Target, thioredoxin 1 from Parachlamydia sp. AcF125 (possibly one domain of it): MHARGFFLALFLMIGTVNFASDISPKAFSVEGKTISPIEEIGEQNFSIKIEKGYVVVEFFAHWCGSCQAFEPIFTKVAQDMQESVTFYKVDIDTSWSLVEQYGVENIPTLIIFRGGIEASRHASEMAEESLREFILANF
Starting design, an 87-residue minibinder of three helices: NEKKKEVFKEMIDRIPEYAKELAASQFVIKVFEKFDEAGEEVAKKKGVELTDEDFELLGELKRNYMRLVALGESPEEVLKKLKELVE

Modelled complex:
Amino acid sequence: MHARGFFLALFLMIGTVNFASDISPKAFSVEGKTISPIEEIGEQNFSIKIEKGYVVVEFFAHWCGSCQAFEPIFTKVAQDMQESVTFYKVDIDTSWSLVEQYGVENIPTLIIFRGGIEASRHASEMAEESLREFILANF
Amino acid sequence: NEKKKEVFKEMIDRIPEYAKELAASQFVIKVFEKFDEAGEEVAKKKGVELTDEDFELLGELKRNYMRLVALGESPEEVLKKLKELVE
Repeated sequence: MHARGFFLALFLMIGTVNFASDISPKAFSVEGKTISPIEEIGEQNFSIKIEKGYVVVEFFAHWCGSCQAFEPIFTKVAQDMQESVTFYKVDIDTSWSLVEQYGVENIPTLIIFRGGIEASRHASEMAEESLREFILANF
Repeated sequence: NEKKKEVFKEMIDRIPEYAKELAASQFVIKVFEKFDEAGEEVAKKKGVELTDEDFELLGELKRNYMRLVALGESPEEVLKKLKELVE
């Protein structure tokens, strides 16, 4: 029960943007397998999840062949960069309002958010080196 | 109304055709637009006008089919479930 007091003290620093939620999900091996650091999000939590930090979101569908081919590339880069970058994915079949809101015309599409504001986007899958350059160019 | 239900059932039967086109296409929105245009055409032939909510529902039915089949469900069983939803 020793964490509650110090959390209240941190709220006194309200002059800075609240970024307690900026921590990337960590991949852990549970049964000798690596868990993906990419969290699936949707209409109900999208705005909160992208609000702070440096966030990369992939818009995808389960039926999308190029999304399937991109998945191992996106996962590897997410594993390598999860200390500095938060990674999410959105299933367009369950979150169509987000597709409309952001004008997503092709999948996969990556959108980078900085502090909740769209900074850049790329429509179509990328090779690993191109993906790393895309993410790093907006630091 | 019964004519609107007939439009929905006919469009549900057309979903597999558009699913194949989506799997082969890099222009998702263009294929979705073709489906909506077909829905308007079918409705016109039956003397029915579709609302924006009707098009949203048609889109949801199509997306549910696409997702469930991609996750391994039987296309025929999915089509049956979708038709039951519009009864």

Thioredoxins are disulfide-reducing proteins, and the site modelled here surrounds the Trp-Cys-Gly-Ser-Cys active-site motif. The target offers His62 and Trp63 in one loop, Asp91 at the end of a strand, Ile92, Asp93 and Thr94 in the loop after it, Trp96 in a helix, and Glu105, Asn106 and Ile107 in a further loop. It is thus a largely nonpolar surface with acidic residues at its edges. Every structure and every verdict below is a prediction model's computed view of the interface, not a laboratory measurement. Each step is compared with the incumbent, the best design so far, which at first is the starting design.

The first step is Val28Leu/Arg67Asn. In the binder, Val28 opens helix 2, sits against target Ile92 and Ile107, and makes a backbone hydrogen bond with Glu105. Arg67, in helix 3, forms a salt bridge with target Asp91 and lies against Asp93 and Thr94. If we introduce both mutations, what we should see, by prediction, is looser binding, and the incumbent stays. The model finds no reliable placement for the variant, so its contacts are unknown. A likely factor is that asparagine is uncharged and cannot replace arginine's salt bridge.

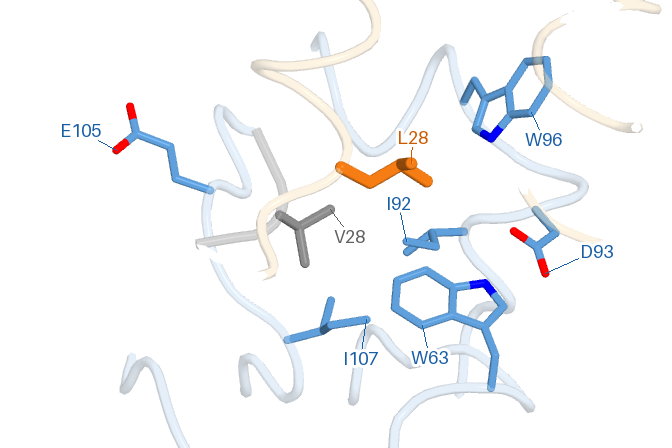
Val28Leu in close-up, with the old side chain gray, the new one orange and target residues, including Ile92, Glu105 and Ile107, blue. These views use one predicted model apiece and draw its polar contacts as dashes; the text goes by what most predictions agree on, which may be fewer bonds.

The next step is Leu22Phe/Arg63Met/Leu71Met. Leu22, in helix 1, rests on target Trp63; Arg63, in helix 3, lies against Asp93 and Trp96; Leu71, further along helix 3, covers His62. Predicted consequence of the three mutations: weakened binding. The incumbent is kept. No trustworthy pose emerges, and the mutations cannot be separated. Methionine at 63 probably costs something, since it brings no positive charge to Asp93.

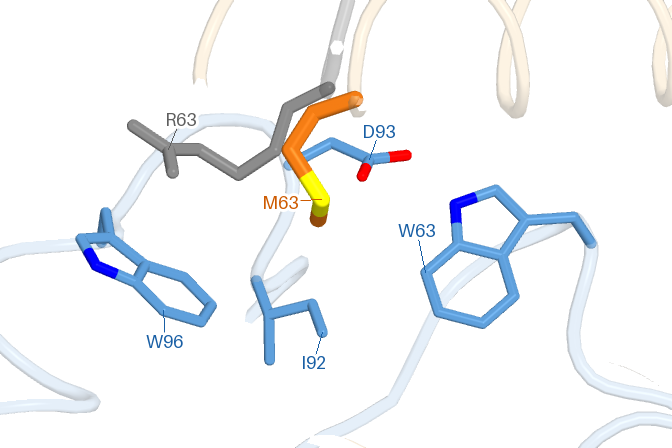
Arg63Met beside target Asp93 and Trp96.

Val28Ile/Ile29Phe follows. Val28 has the contacts already described, and its neighbor Ile29 sits against target Trp96 and Glu105. It is the double variant whose binding is assessed here, and that binding is predicted to be weaker than the incumbent's, which remains in place. The model cannot position the variant with confidence. Both new side chains are larger than the old ones, so crowding is a reasonable guess.

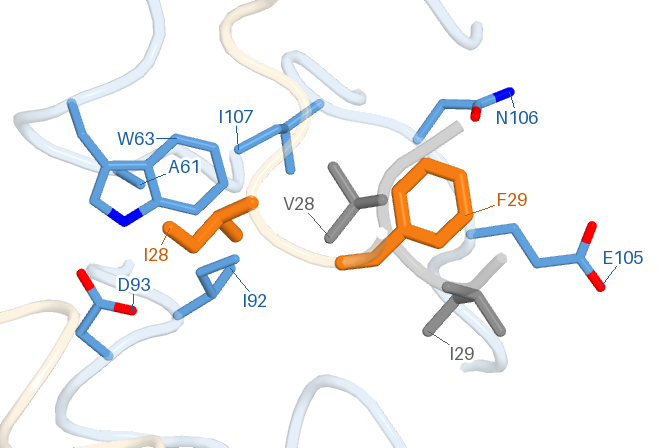
Val28Ile and Ile29Phe, laid onto the earlier pose, near target Ile92, Glu105 and Ile107.

The step after that is Phe27Met/Arg63Leu/Ala70Leu. Phe27, in the loop before helix 2, only grazes target Glu105 and Asn106. Arg63 lies against Asp93 and Trp96, and Ala70, in helix 3, nestles against His62 and Trp63. If we introduce these three mutations, the expected result is looser binding, so the incumbent is unchanged. Again the predicted placement is unreliable. Leucine is much bulkier than alanine and may not fit at position 70, though the other two changes could share the blame.

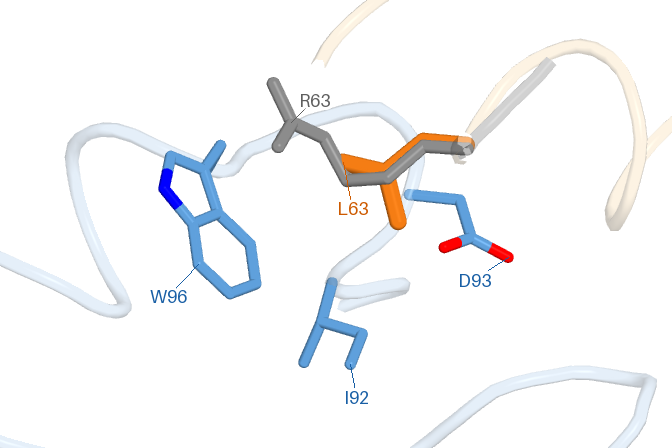
Arg63Leu, laid onto the earlier pose, near target Asp93 and Trp96.

Arg63Trp/Leu71Arg keeps the focus on helix 3, where Arg63 meets target Asp93 and Trp96 and Leu71 meets His62. Predicted consequence of the pair: weakened binding. The incumbent holds. With no dependable pose, new contacts cannot be read. Tryptophan could in principle stack with aromatic Trp96, but it gives up the positive charge next to Asp93, which may matter more.

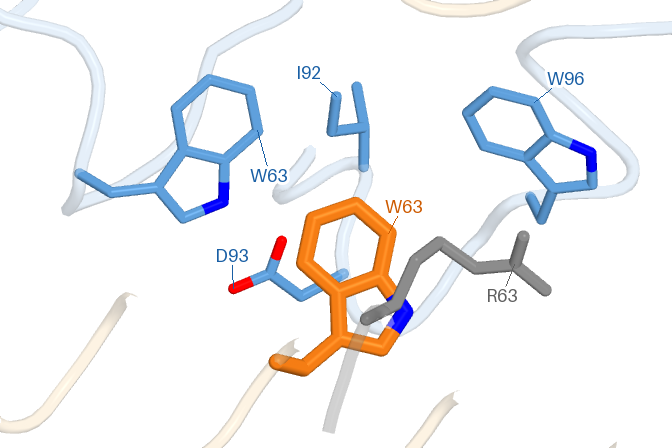
Arg63Trp near target Asp93 and Trp96.

Phe27Leu/Ile29Val makes two nonpolar side chains smaller: Phe27, with its slight contact to target Glu105 and Asn106, and Ile29, which touches Trp96 and Glu105. It is this variant whose binding is assessed here, and that binding is predicted to be on par with the incumbent's. The design is not carried forward. The pose shifts; Leu27 keeps the same slight contacts, while Val29 keeps Glu105 but loses Trp96. Both replacements remain nonpolar, which may be why little changes.

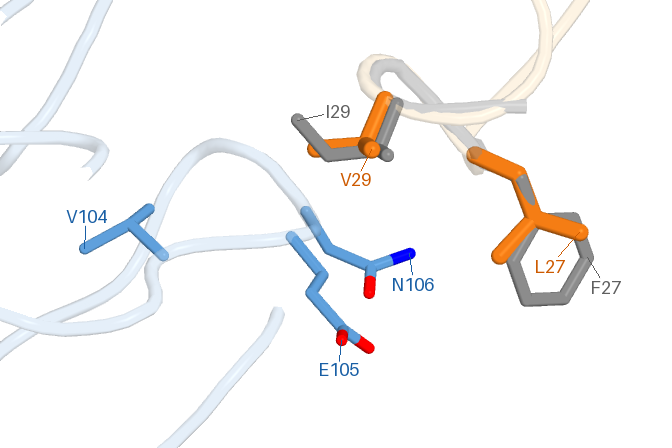
Phe27Leu and Ile29Val, with the old binder laid onto the new pose, near target Val104, Glu105 and Asn106.

Phe27Tyr/Leu71Arg adds a hydroxyl group to the side chain near target Glu105 and Asn106, and replaces the leucine that covers His62. If we introduce this pair, what we should see, by prediction, is looser binding. The incumbent stays. The variant has no settled pose. Arg71 puts a charge where a nonpolar side chain had been, a plausible cost, but tyrosine's part is unknown.

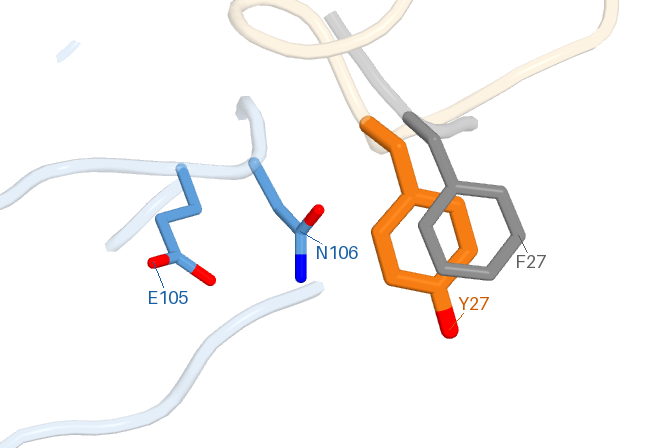
Phe27Tyr near target Glu105 and Asn106.

Next comes Leu22Val/Arg63Tyr/Leu71Pro, at the positions facing target Trp63, Asp93 with Trp96, and His62 respectively. Predicted consequence: weakened binding, with the incumbent retained. The model does not commit to a placement. Proline tends to disrupt a helix, and position 71 lies within helix 3, so it is a strong suspect among the three.

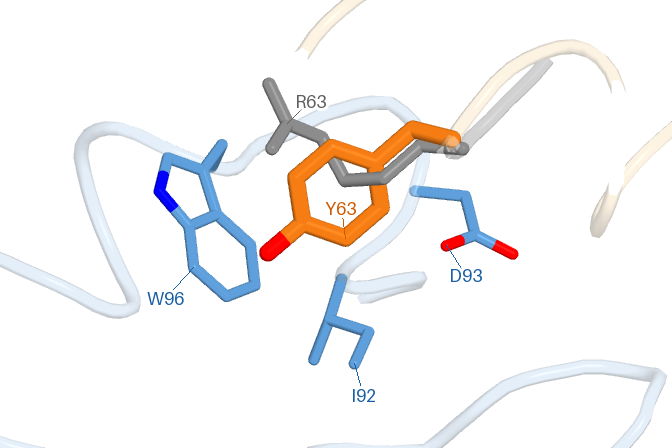
Arg63Tyr, laid onto the earlier pose, near target Asp93 and Trp96.

Arg63Asn/Ala70Val changes the arginine beside target Asp93 and Trp96 and the small residue set against His62 and Trp63. It is this double variant whose binding is assessed here, and that binding is predicted to be weaker than the incumbent's, which stands. No confident arrangement results. Asparagine is shorter than arginine and uncharged, so it probably replaces little of what Arg63 offers; valine's added bulk may also count.

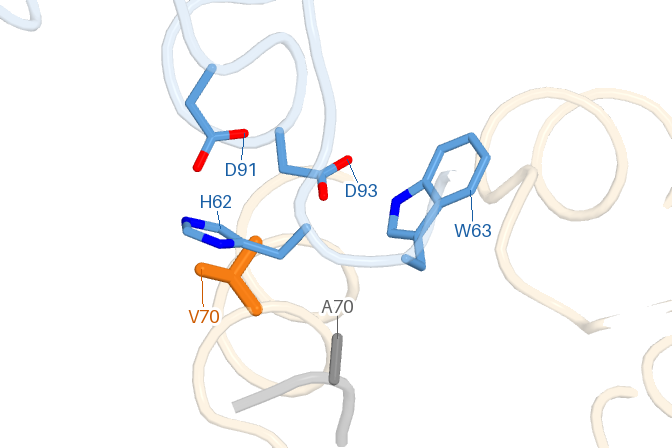
Ala70Val, laid onto the earlier pose, near target His62 and Trp63.

Leu22Ala/Leu71Phe trims the side chain on target Trp63 and enlarges the one on His62. If we introduce the two together, the expected result is looser binding, and the incumbent survives. The contacts are not resolved. Alanine has far less nonpolar surface to offer Trp63, which is one likely reason.

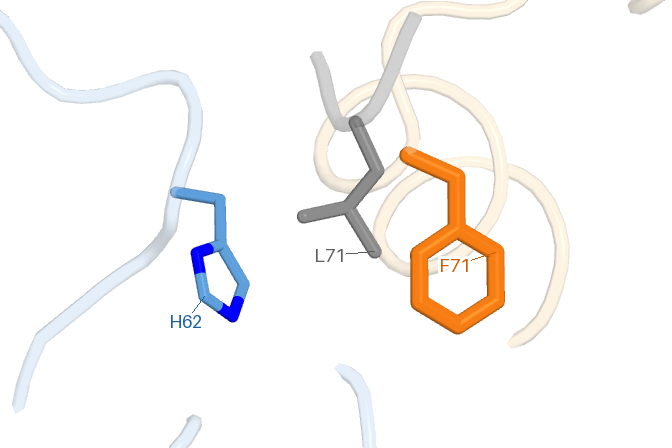
Leu71Phe, laid onto the earlier pose, near target His62.

The step Phe32Met/Leu61Phe moves to less explored positions. Phe32, in helix 2, sits against target Trp96; Leu61, in helix 3, has no steady contact with the target. Predicted consequence of the pair: greatly strengthened binding. This variant becomes the incumbent. Met32 still rests on Trp96, Phe61 still touches nothing steadily, and the pose shifts. Elsewhere, Gln26 gains a hydrogen bond to Ser66 and Phe27 now sits against Asn106. The new contacts may contribute, but the two mutations cannot be credited separately.

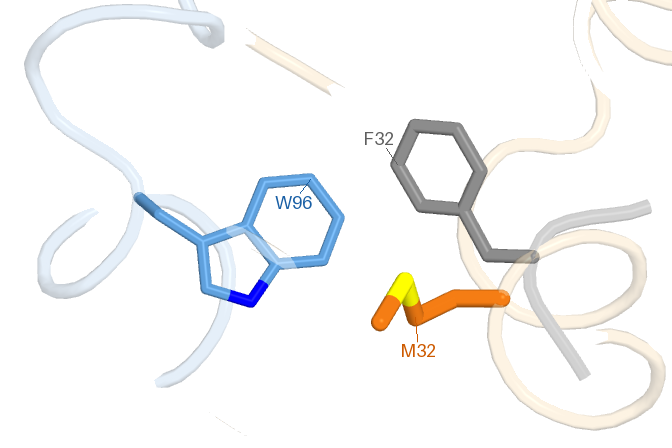
Phe32Met near target Trp96.

On this new background comes Leu22Ile/Arg63Leu/Leu71Met, with the old residues again touching target Trp63, Asp93 with Trp96, and His62. It is the triple variant whose binding is assessed here, and that binding is predicted to be far weaker than the incumbent's, which is kept. The pose is again unreliable. Isoleucine and methionine are both nonpolar and close to leucine in size, so the lost charge at 63 is the more obvious suspect, though not a proven one.

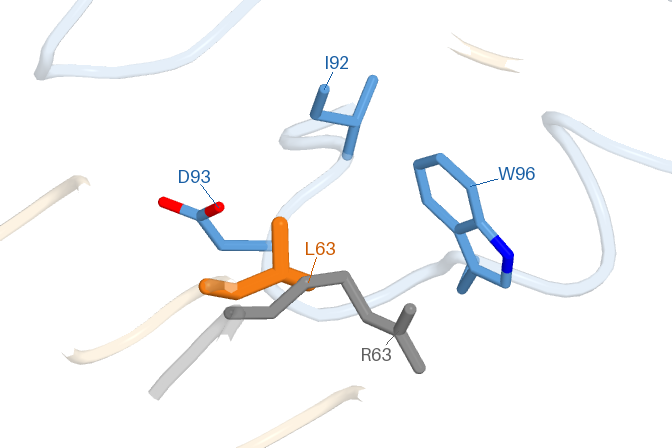
Arg63Leu near target Asp93 and Trp96.

Val28Leu/Arg67Lys follows. In the incumbent, Val28 now touches target Trp63, Ile92, Trp96, Glu105 and Ile107 and keeps its backbone hydrogen bond with Glu105; Arg67 retains its salt bridge with Asp91 and its contacts with Asp93 and Thr94. If we introduce both mutations, what we should see, by prediction, is much looser binding. The incumbent remains. No clear pose is found. Lysine keeps the positive charge, so charge loss cannot be the explanation, and the contacts do not supply another.

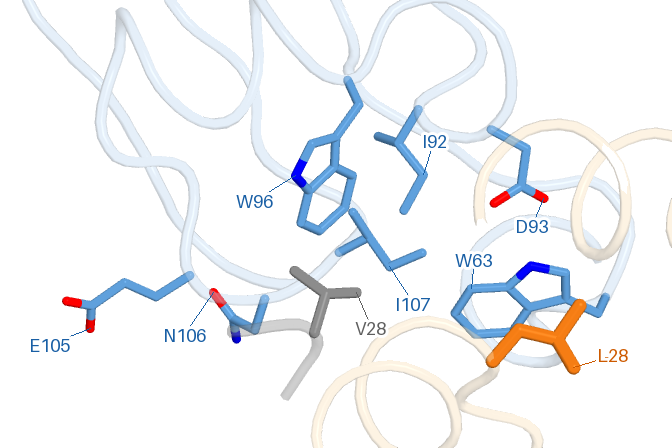
Val28Leu, laid onto the earlier pose, near target Trp63, Ile92, Trp96 and Ile107.

Leu22Met/Arg67Leu/Leu71Ile replaces the residues at target Trp63, at Asp91 with Asp93 and Thr94, and at His62. Predicted consequence: severely weakened binding, so the incumbent is unchanged. The model gives no firm placement. Leucine at 67 cannot form the salt bridge with Asp91, a likely contributor to the loss.

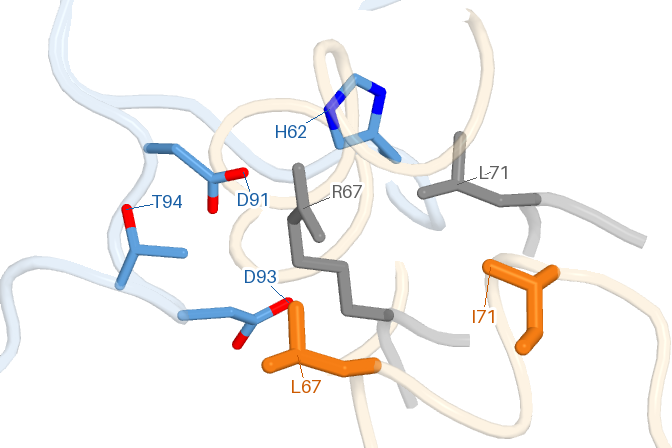
Arg67Leu and Leu71Ile, laid onto the earlier pose, near target His62, Asp91, Asp93 and Thr94.

Gln26Arg/Arg67His comes next. Gln26, in the loop before helix 2, touches target Cys64, hydrogen-bonds to Ser66 and makes a backbone hydrogen bond with Ile107; Arg67 is as before. It is this variant whose binding is assessed here, and that binding is predicted to be weaker than the incumbent's, which stays. This time the contacts are readable. His67 keeps a hydrogen bond to Asp91 and touches Asp93 and Thr94. Arg26 now hydrogen-bonds through its side chain to the backbone of Ile107 but loses Ser66 and Cys64. Binder Glu56 also comes near target Glu100, a like-charge approach. The lost Ser66 bond may explain part of the drop.

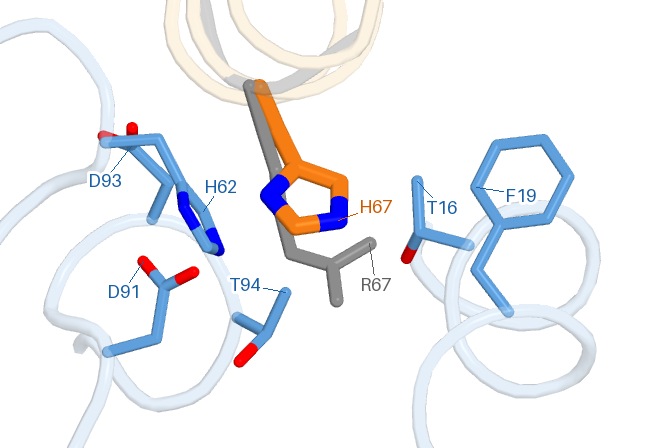
Arg67His, with the old binder laid onto the new pose, near target Asp91, Asp93 and Thr94.

Gln26Asn/Ile29Lys alters the same loop residue, with its contacts to target Cys64, Ser66 and Ile107, and the helix 2 residue resting on Trp96 and Glu105. If we introduce this pair, the expected result is tighter binding, and the variant becomes the incumbent. The pose shifts. Asn26 keeps the Ser66 and backbone Ile107 hydrogen bonds and touches Ile107, though not Cys64. Lys29 loses Trp96 but forms a salt bridge with Glu105, a sensible pairing of opposite charges that may drive the gain.

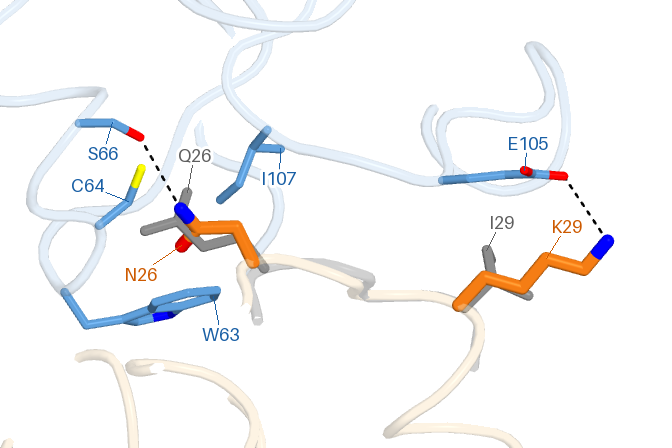
Gln26Asn and Ile29Lys, with the old binder laid onto the new pose, near target Cys64, Ser66, Glu105 and Ile107.

Phe8Tyr/Glu60Lys/Asn64Asp changes one residue in helix 1 and two in helix 3, none in steady contact with the target. Predicted consequence of the three: strengthened binding, and this variant becomes the incumbent. The pose shifts, yet none of the new residues gains a steady contact. The listed contacts therefore do not explain the improvement.

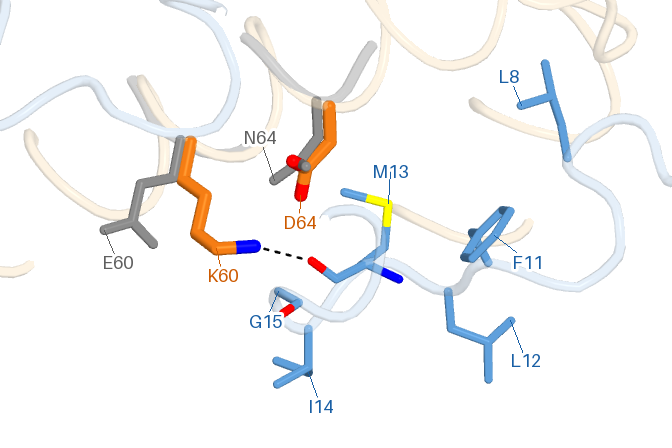
Asn64Asp and Glu60Lys, with target residues Leu8 to Gly15 drawn nearby.

This last variant is the best design overall, predicted to bind far more strongly than the starting one, with a confidently modelled interface: NEKKKEVYKEMIDRIPEYAKELAASNFVKKVMEKFDEAGEEVAKKKGVELTDEDFELLGKFKRDYMRLVALGESPEEVLKKLKELVE

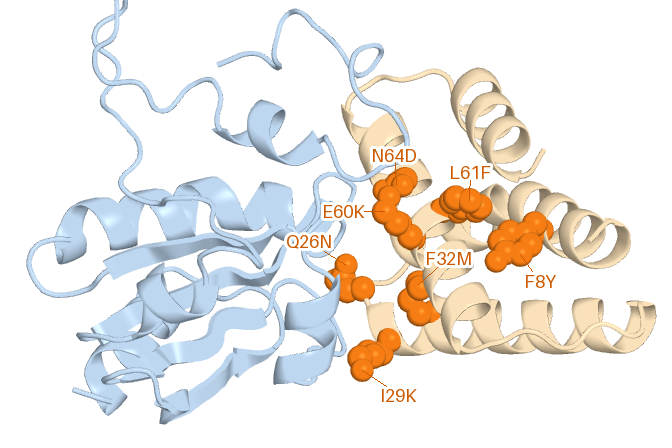
The whole final complex, target pale blue and binder pale orange, with side chains that differ from the start as orange spheres.

For this target, the predictions favor a nonpolar core flanked by well-placed charges. Leucines at 22 and 71 cover Trp63 and His62, and every replacement tried at either sits in a losing combination. Met66, never varied, also rests on Trp63. Position 70 appears to want a small side chain, since leucine and valine both appear in weaker variants. Val28 is best left alone: leucine and isoleucine do not help there. Met32 suits Trp96, though its gain is shared with Leu61Phe.

Around this core, arginine is favored at 63, near Asp93, and at 67, where it pairs with Asp91. No uncharged substitute at 63 holds up, and at 67 even lysine and histidine fall in weaker variants. Lysine at 29 suits Glu105, and asparagine at 26 keeps the bond to Ser66. Position 27 should probably stay nonpolar; leucine is tolerated there alongside Ile29Val. What to avoid, then, is bulk at 70, charge or proline at 71, and loss of the arginines. Because mutations always came in groups, each of these lessons is a tendency, not an isolated effect.